The binder covers a patch of strands and loops on a secreted protein from Actinomycetes, where a tryptophan, a leucine and a valine lie among charged and polar side chains.

Target sequence: MFGRRIKAAMFSTALATVLAGTLAAPSAQAAPSAAAAECGVRAHDGRLWCGNHADAPTRYRPVHESDVNGLLKSSFSYFTCWSPGGLHGGGNTTWYRTVPDWSVDGTEGYVPADWVFTPSWFDADPSKYGLRRC

Starting minibinder, 94 residues: NEDDEPITEEGIKKRKELEEYLPELFEDLYSAYLALLAAVKEEAGGKLSEKEIEKKTRRLLRGIIKNVLRDNGFGPVNVQELHNEIMEYVKRKQ

The two are predicted to dock like this:
């Protein structure tokens, strides 16, 4: 739906700065994103719900040499499974499969873990924390 | 109804909805172009010229625009017109 896709993009560009608990004495810190505070696998759907960098590219295969097939326009997404793949800037080989907000052809795509706000211990073994391997 | 969406009542409503979002859509599409450009450069790993990277990036953006507008009920004429406007905007920013 047009409004839903555009609103998702607008939400991503509007920067989700949730300053819960820090209003009394805000430092010049970049506010911790609400997406980082809400990162985890939800039991009812088995999906990882977590923050991500806006405009994260998705690819057909979990390697950087694979063609781009879409973008995450929002800064909070769900990821259906994980796959080992190419080494990326986060220093691991974990990639997450998702439905891109903006897609070249409607296929799901892979995002390297360094674009997702998962902690390093989750990236090291996502299946231990409930996210199935693709 | 041909490719001219203003003829139908539903087409007129959808056009008005698009016009309400146009300024934000342009910014989001420009941001997407920059993100795609960076991703294509990473994919290429130094094996493509700057011209080849830009050409591939524009093709990817066109495909995204087509799907986003089609999923929201706009016809091919609106897709081509918007794609041309975005690419013209990109050229002015460079």
């Amino acid at each position: 739906m047009f409004g839903r896709r555009i609103k998702a993009a607008m939400f991503s560009t509007a920067l989700a700065t949730v300053l819960a608990g820090t209003l009394a004495a805000p430092s010049a810190q970049a506010a911790p994103s609400a997406a980082a505070a809400e990162c985890g696998v939800r039991a009812h759907d088995g999906r990882l719900w977590c923050g991500n960098h806006a405009d994260a590219p998705t690819r057909y295969r979990p390697v950087h040499e694979s063609d781009v097939n879409g973008l995450l326009k929002s800064s909070f997404s769900y990821f259906t499974c994980w796959s080992p793949g190419g080494l990326h800037g986060g220093g691991n080989t974990t990639w997450y499969r998702t439905v891109p907000d903006w897609s070249v052809d409607g296929t799901e795509g892979y995002v390297p873990a360094d674009w997702v706000f998962t902690p390093s211990w989750f990236d090291a073994d996502p299946s231990k924390y409930g996210l199935r391997r693709c | 109804n041909e490719d001219d969406e203003p003829i139908t009542e539903e087409g007129i409503k959808k056009r008005k909805e698009l016009e309400e979002y146009l300024p934000e859509l342009f910014e989001d599409l420009y941001s997407a172009y920059l993100a795609l450009l960076a991703a294509v450069k990473e994919e290429a790993g130094g094996k493509l010229s700057e011209k080849e990277i830009e050409k591939k990036t524009r093709r990817l953006l066109r495909g995204i625009i087509k799907n986003v507008l089609r999923d929201n009920g706009f016809g091919p004429v609106n897709v081509q017109e918007l794609h041309n406007e975005i690419m013209e905007y990109v050229k002015r920013k460079q």

The binder's first helix runs from target Trp102 past Leu71 and Pro57 to Arg59, while its second helix meets target Trp102 and Val104. All structures and binding effects described here are computed, not measured. Each trial changes the baseline, meaning the best binder so far.

## Trial 1

What does Ile64Gln/Phe74Ser do to the starting design?

It is predicted to weaken binding greatly. Binder Ile64 lies against target Trp102 and Val104, whereas binder Phe74 has no steady partner. The variant cannot be placed reliably, so a lost hydrophobic contact is only a plausible cause.

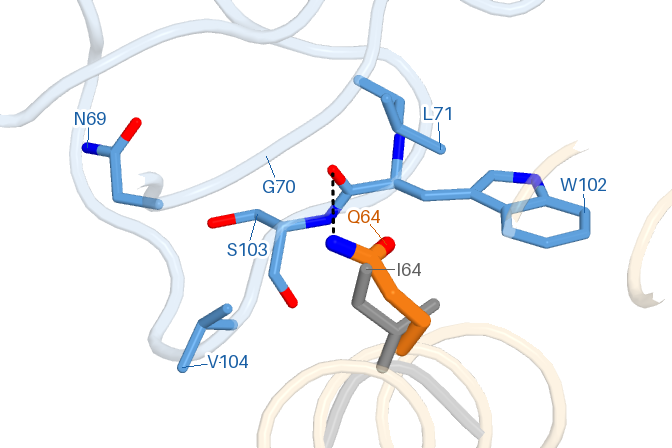
Ile64Gln beside target Trp102 and Val104, with the old side chain gray, the new one orange and target residues blue. Only one of the repeated predictions is pictured each time, with dashes for its possible hydrogen bonds; only those that persist from model to model count as bonds in the text.

## Trial 2

How does Leu36Phe/Ala39Pro fare?

The calculation strongly disfavors it. Both first-helix positions keep their target partners, Leu71 for the first and Pro57 and Arg59 for the second, and both add Val68. However, binder Glu42 loses its hydrogen bond to target His64. Proline may distort the helix, or phenylalanine may crowd it.

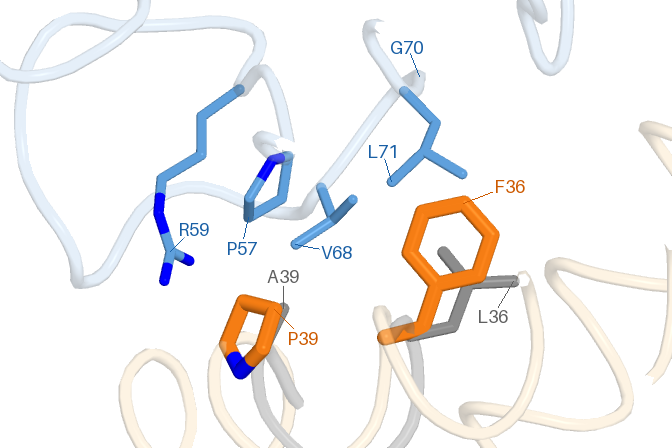
Leu36Phe/Ala39Pro near target Pro57, Val68 and Leu71.

## Trial 3

What follows from Ala39Trp/Asn72Lys?

This pair is expected to hurt badly, and no dependable complex emerges. Binder Asn72 has no regular contact, but Ala39 sits against target Pro57 and hydrogen-bonds through its backbone to target Arg59. Tryptophan probably cannot fit so close.

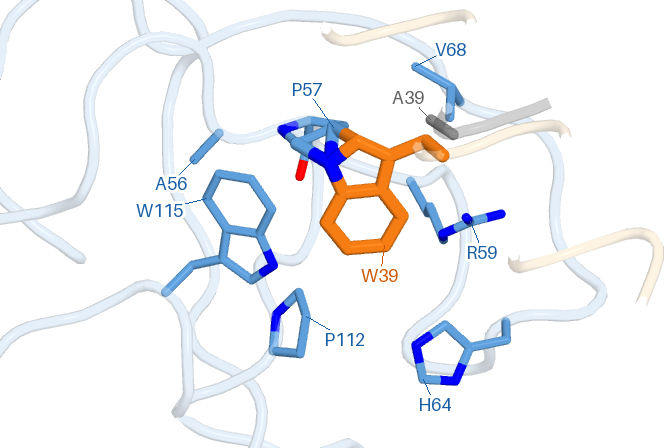
Ala39Trp near target Pro57, Arg59 and His64.

## Trial 4

Where does Tyr21Phe/Ala32Met rank?

It is far inferior by the score. Binder position 21 leaves target Ile6 and Met10. The methionine retains target Trp102 and reaches Leu71, yet binder Asp28 loses its backbone hydrogen bond to target Lys73, suggesting that added bulk displaces the first helix.

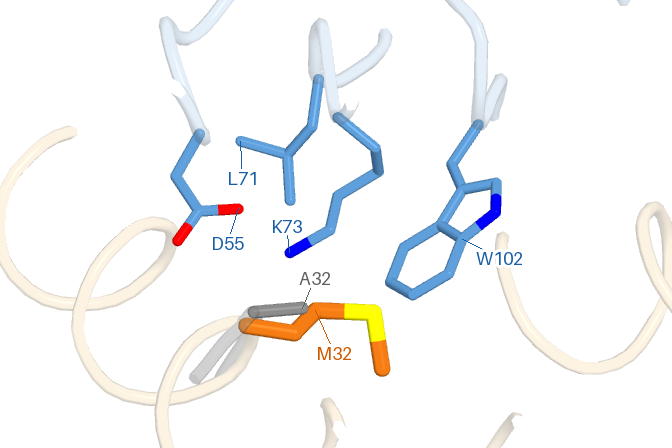
Ala32Met among target Leu71, Lys73 and Trp102.

## Trial 5

What is the effect of Tyr21Trp/Ala39Glu?

It is predicted to be very damaging. The tryptophan loses tyrosine's contacts. The glutamate forms a salt bridge with target Arg59, but the binder moves, and its Glu42 gives up both target Arg59 and His64. The new bridge may simply displace a better one.

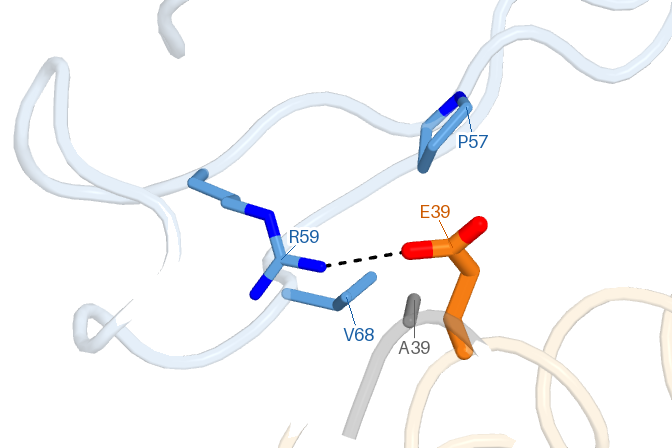
Ala39Glu with target Pro57, Arg59 and Val68.

## Trial 6

How does Tyr21His/Glu24Ala compare with the baseline?

It is predicted to be tolerated, with no gain, so the baseline stays. Binder position 24 has no steady contact either way. Position 21 releases target Ile6 and Met10, while binder Leu22, Leu69 and Leu82 meet target Phe2, perhaps compensating.

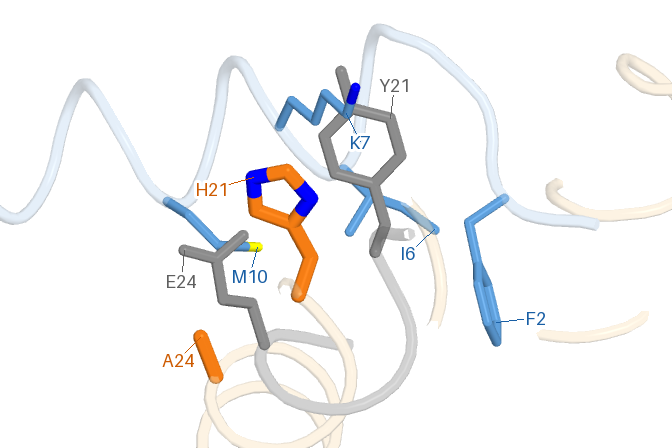
Tyr21His/Glu24Ala with target Phe2, Ile6 and Met10.

## Trial 7

What happens with Ser31Tyr/Asn67Met?

Binding is predicted to weaken sharply. In the baseline, binder Ser31 hydrogen-bonds to target Asp55, and binder Asn67 to the backbone of target Ser103 and Val104. The variant's placement is uncertain, but methionine lacks asparagine's amide and tyrosine may overshoot serine's partner.

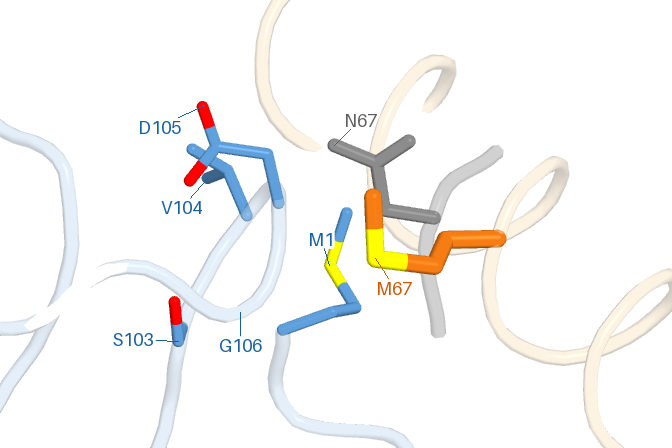
Asn67Met beside target Ser103 and Val104.

## Trial 8

How does the calculation treat Glu43Ser/Gly63Lys?

It favors the pair, which becomes the baseline. Binder Glu43 holds a negative charge near target Asp67. Serine removes that charge and hydrogen-bonds to target Arg59 and the backbone of His64 and Ser66. On the second helix, lysine reaches target Val104, where glycine had no steady contact. Either change could supply the gain.

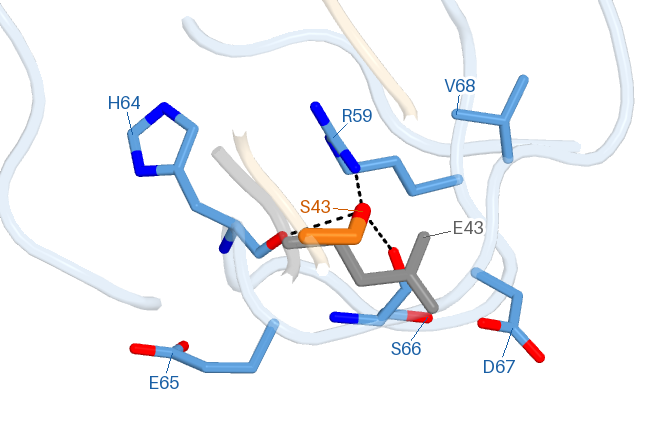
Glu43Ser with target Arg59, His64, Ser66 and Asp67.

## Trial 9

What does Leu29Asn/Glu42Ser do to this baseline?

It is expected to hurt considerably. Asparagine only grazes target Trp102, on which leucine rested. Serine loses glutamate's salt bridge to target Arg59 and hydrogen bond to His64. Both changes plausibly loosen the first helix.

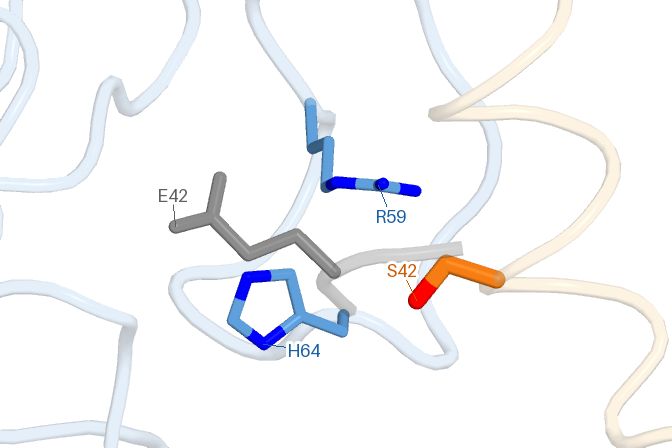
Glu42Ser near target Arg59 and His64, with the old binder overlaid on the new pose.

## Trial 10

Where does Lys63Arg/Ile64His stand?

By the score, it is much inferior. Arginine adds a hydrogen bond to the backbone of target Val104, but histidine touches only Trp102, where isoleucine spanned both. Binder Asp28 also loses its contacts. A polar ring probably suits this hydrophobic spot poorly.

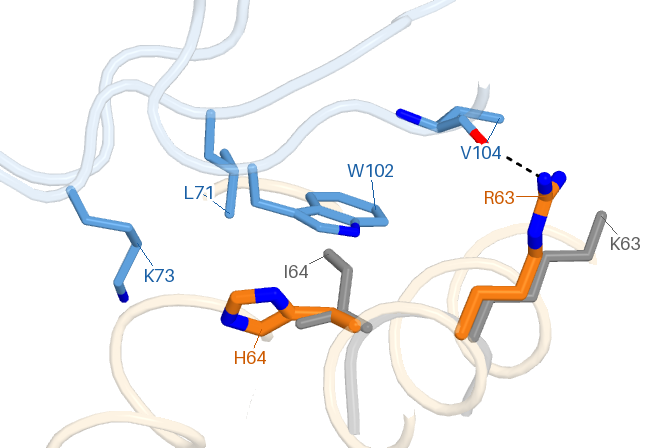
Lys63Arg/Ile64His near target Trp102 and Val104, with the old binder overlaid on the new pose.

## Trial 11

What comes of Ala39Tyr/Lys63Trp?

The pair is heavily disfavored by the calculation and yields no trustworthy placement. Aromatic rings replace the alanine against target Pro57 and the lysine against target Val104. Crowding at binder position 39 would fit trial 3, although neither trial isolates it.

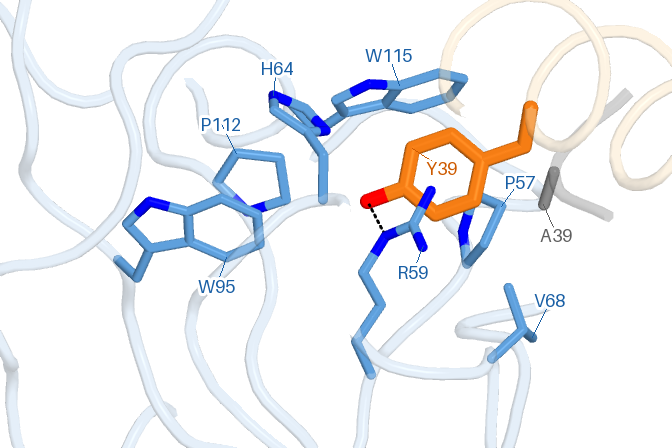
Ala39Tyr near target Pro57, Arg59 and His64.

## Trial 12

How does Ala32Met/Leu36Met perform?

It is predicted to be highly damaging. Both methionines touch target Leu71, a contact leucine already made, while binder Asp28 parts from target Lys73 and Trp102. As in trial 4, a longer residue at position 32 may prop the helix away.

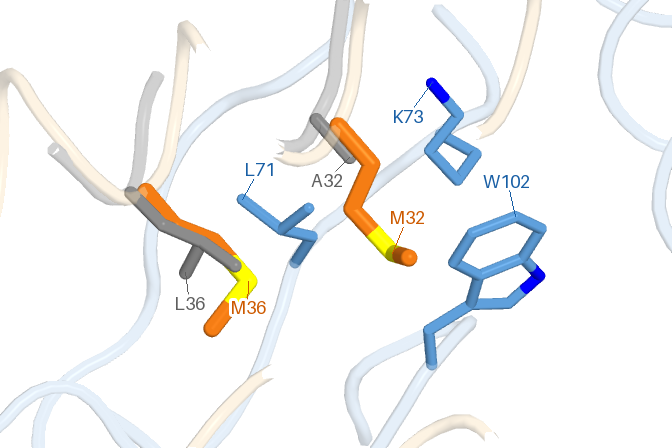
Ala32Met/Leu36Met near target Leu71 and Trp102, with the old binder overlaid on the new pose.

## Trial 13

What should be expected of Ala32His/Ile64Glu?

Predicted binding is far weaker, with no reliable arrangement of the chains. Both original side chains lie against target Trp102, so burying polar or charged groups there is a likely cost.

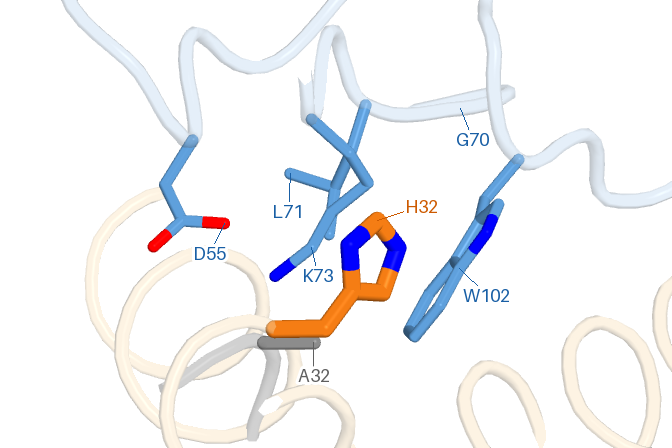
Ala32His near target Leu71 and Trp102, with the variant overlaid on the earlier pose.

## Trial 14

Does Ala32Trp/Ala35Val help or hurt?

It is expected to hurt a great deal. Tryptophan adds contacts with target Leu71 and Lys73, and valine with Pro57, but binder Asp28 and Leu29 come off target Trp102. The larger residues appear to gain contacts at their neighbors' expense.

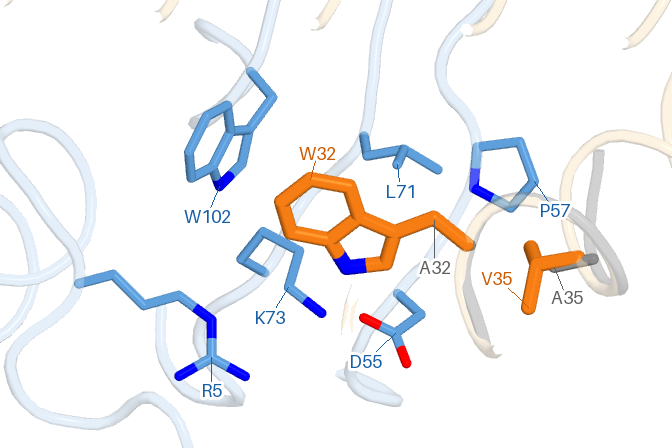
Ala32Trp/Ala35Val near target Pro57, Leu71 and Trp102, with the old binder overlaid on the new pose.

## Trial 15

How does Glu19Asp/Ala39Gly rank?

It is superior by the score and becomes the baseline. Binder position 19 has no steady contact before or after. Glycine gives up target Pro57 but keeps the backbone hydrogen bond to Arg59, and the binder resettles with its Tyr21 against target Phe2. These contacts do not clearly explain the gain.

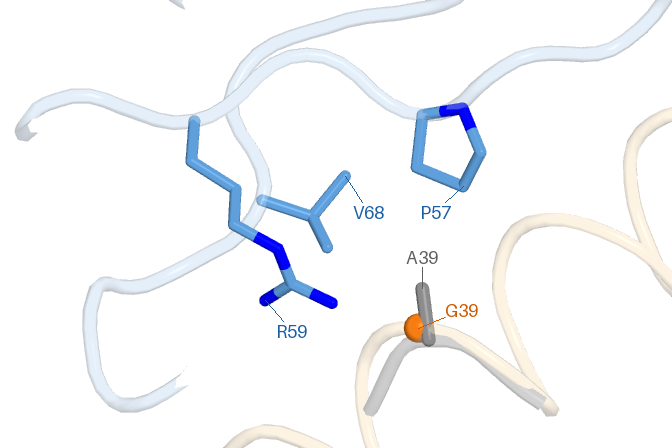
Ala39Gly with target Pro57, Arg59 and Val68.

## Trial 16

What results from Asp28Glu/Gly39Ala?

The pair is predicted to be tolerated, ranking about level, and is not carried forward. Glutamate adds a salt bridge to target Lys73, and alanine regains target Pro57. Possibly offsetting this, binder Ser31 and Asn67 lose hydrogen bonds to target Lys73 and Val104, respectively.

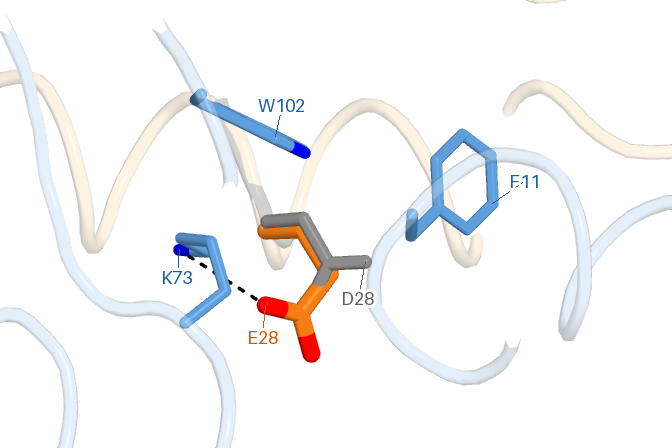
Asp28Glu near target Lys73 and Trp102, with the old binder overlaid on the new pose.

## What the target wants

The best design in the series is that of trial 15. It carries Glu19Asp/Ala39Gly/Glu43Ser/Gly63Lys, is far superior to the start by the score, and has a confidently predicted interface.

Its sequence: NEDDEPITEEGIKKRKELDEYLPELFEDLYSAYLALLAGVKESAGGKLSEKEIEKKTRRLLRKIIKNVLRDNGFGPVNVQELHNEIMEYVKRKQ

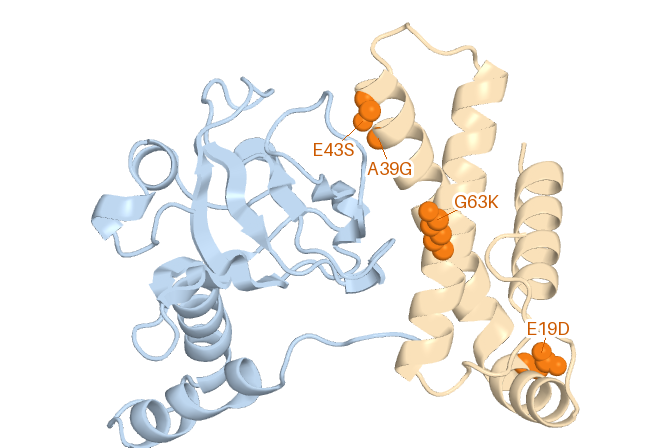
The whole final complex, target pale blue and binder pale orange, with side chains that differ from the start as orange spheres.

Because the changes come in pairs, preferences at single positions are inferences. The predictions favor a hydrophobic surround for target Trp102, made by binder Leu29, Ala32, Ile64 and Val68, with binder Leu36 against target Leu71. Where the first helix approaches closely, they favor small residues: alanine at 32, and glycine or alanine at 39.

Around this core, they favor matched polar groups. Binder Glu42 pairs with target Arg59, and a short, neutral hydrogen-bonding residue at 43 meets the target's acidic loop. Binder Ser31 bonds to target Asp55, while binder Asn67 and Lys63 engage target Val104. Binder positions 21 and 24 appear more forgiving.

The predictions argue against bulk at 32 or 39, proline or glutamate at 39, polar residues at 29 or 64, and negative charge beside target Asp67. They seldom reward a new contact that dislodges established ones.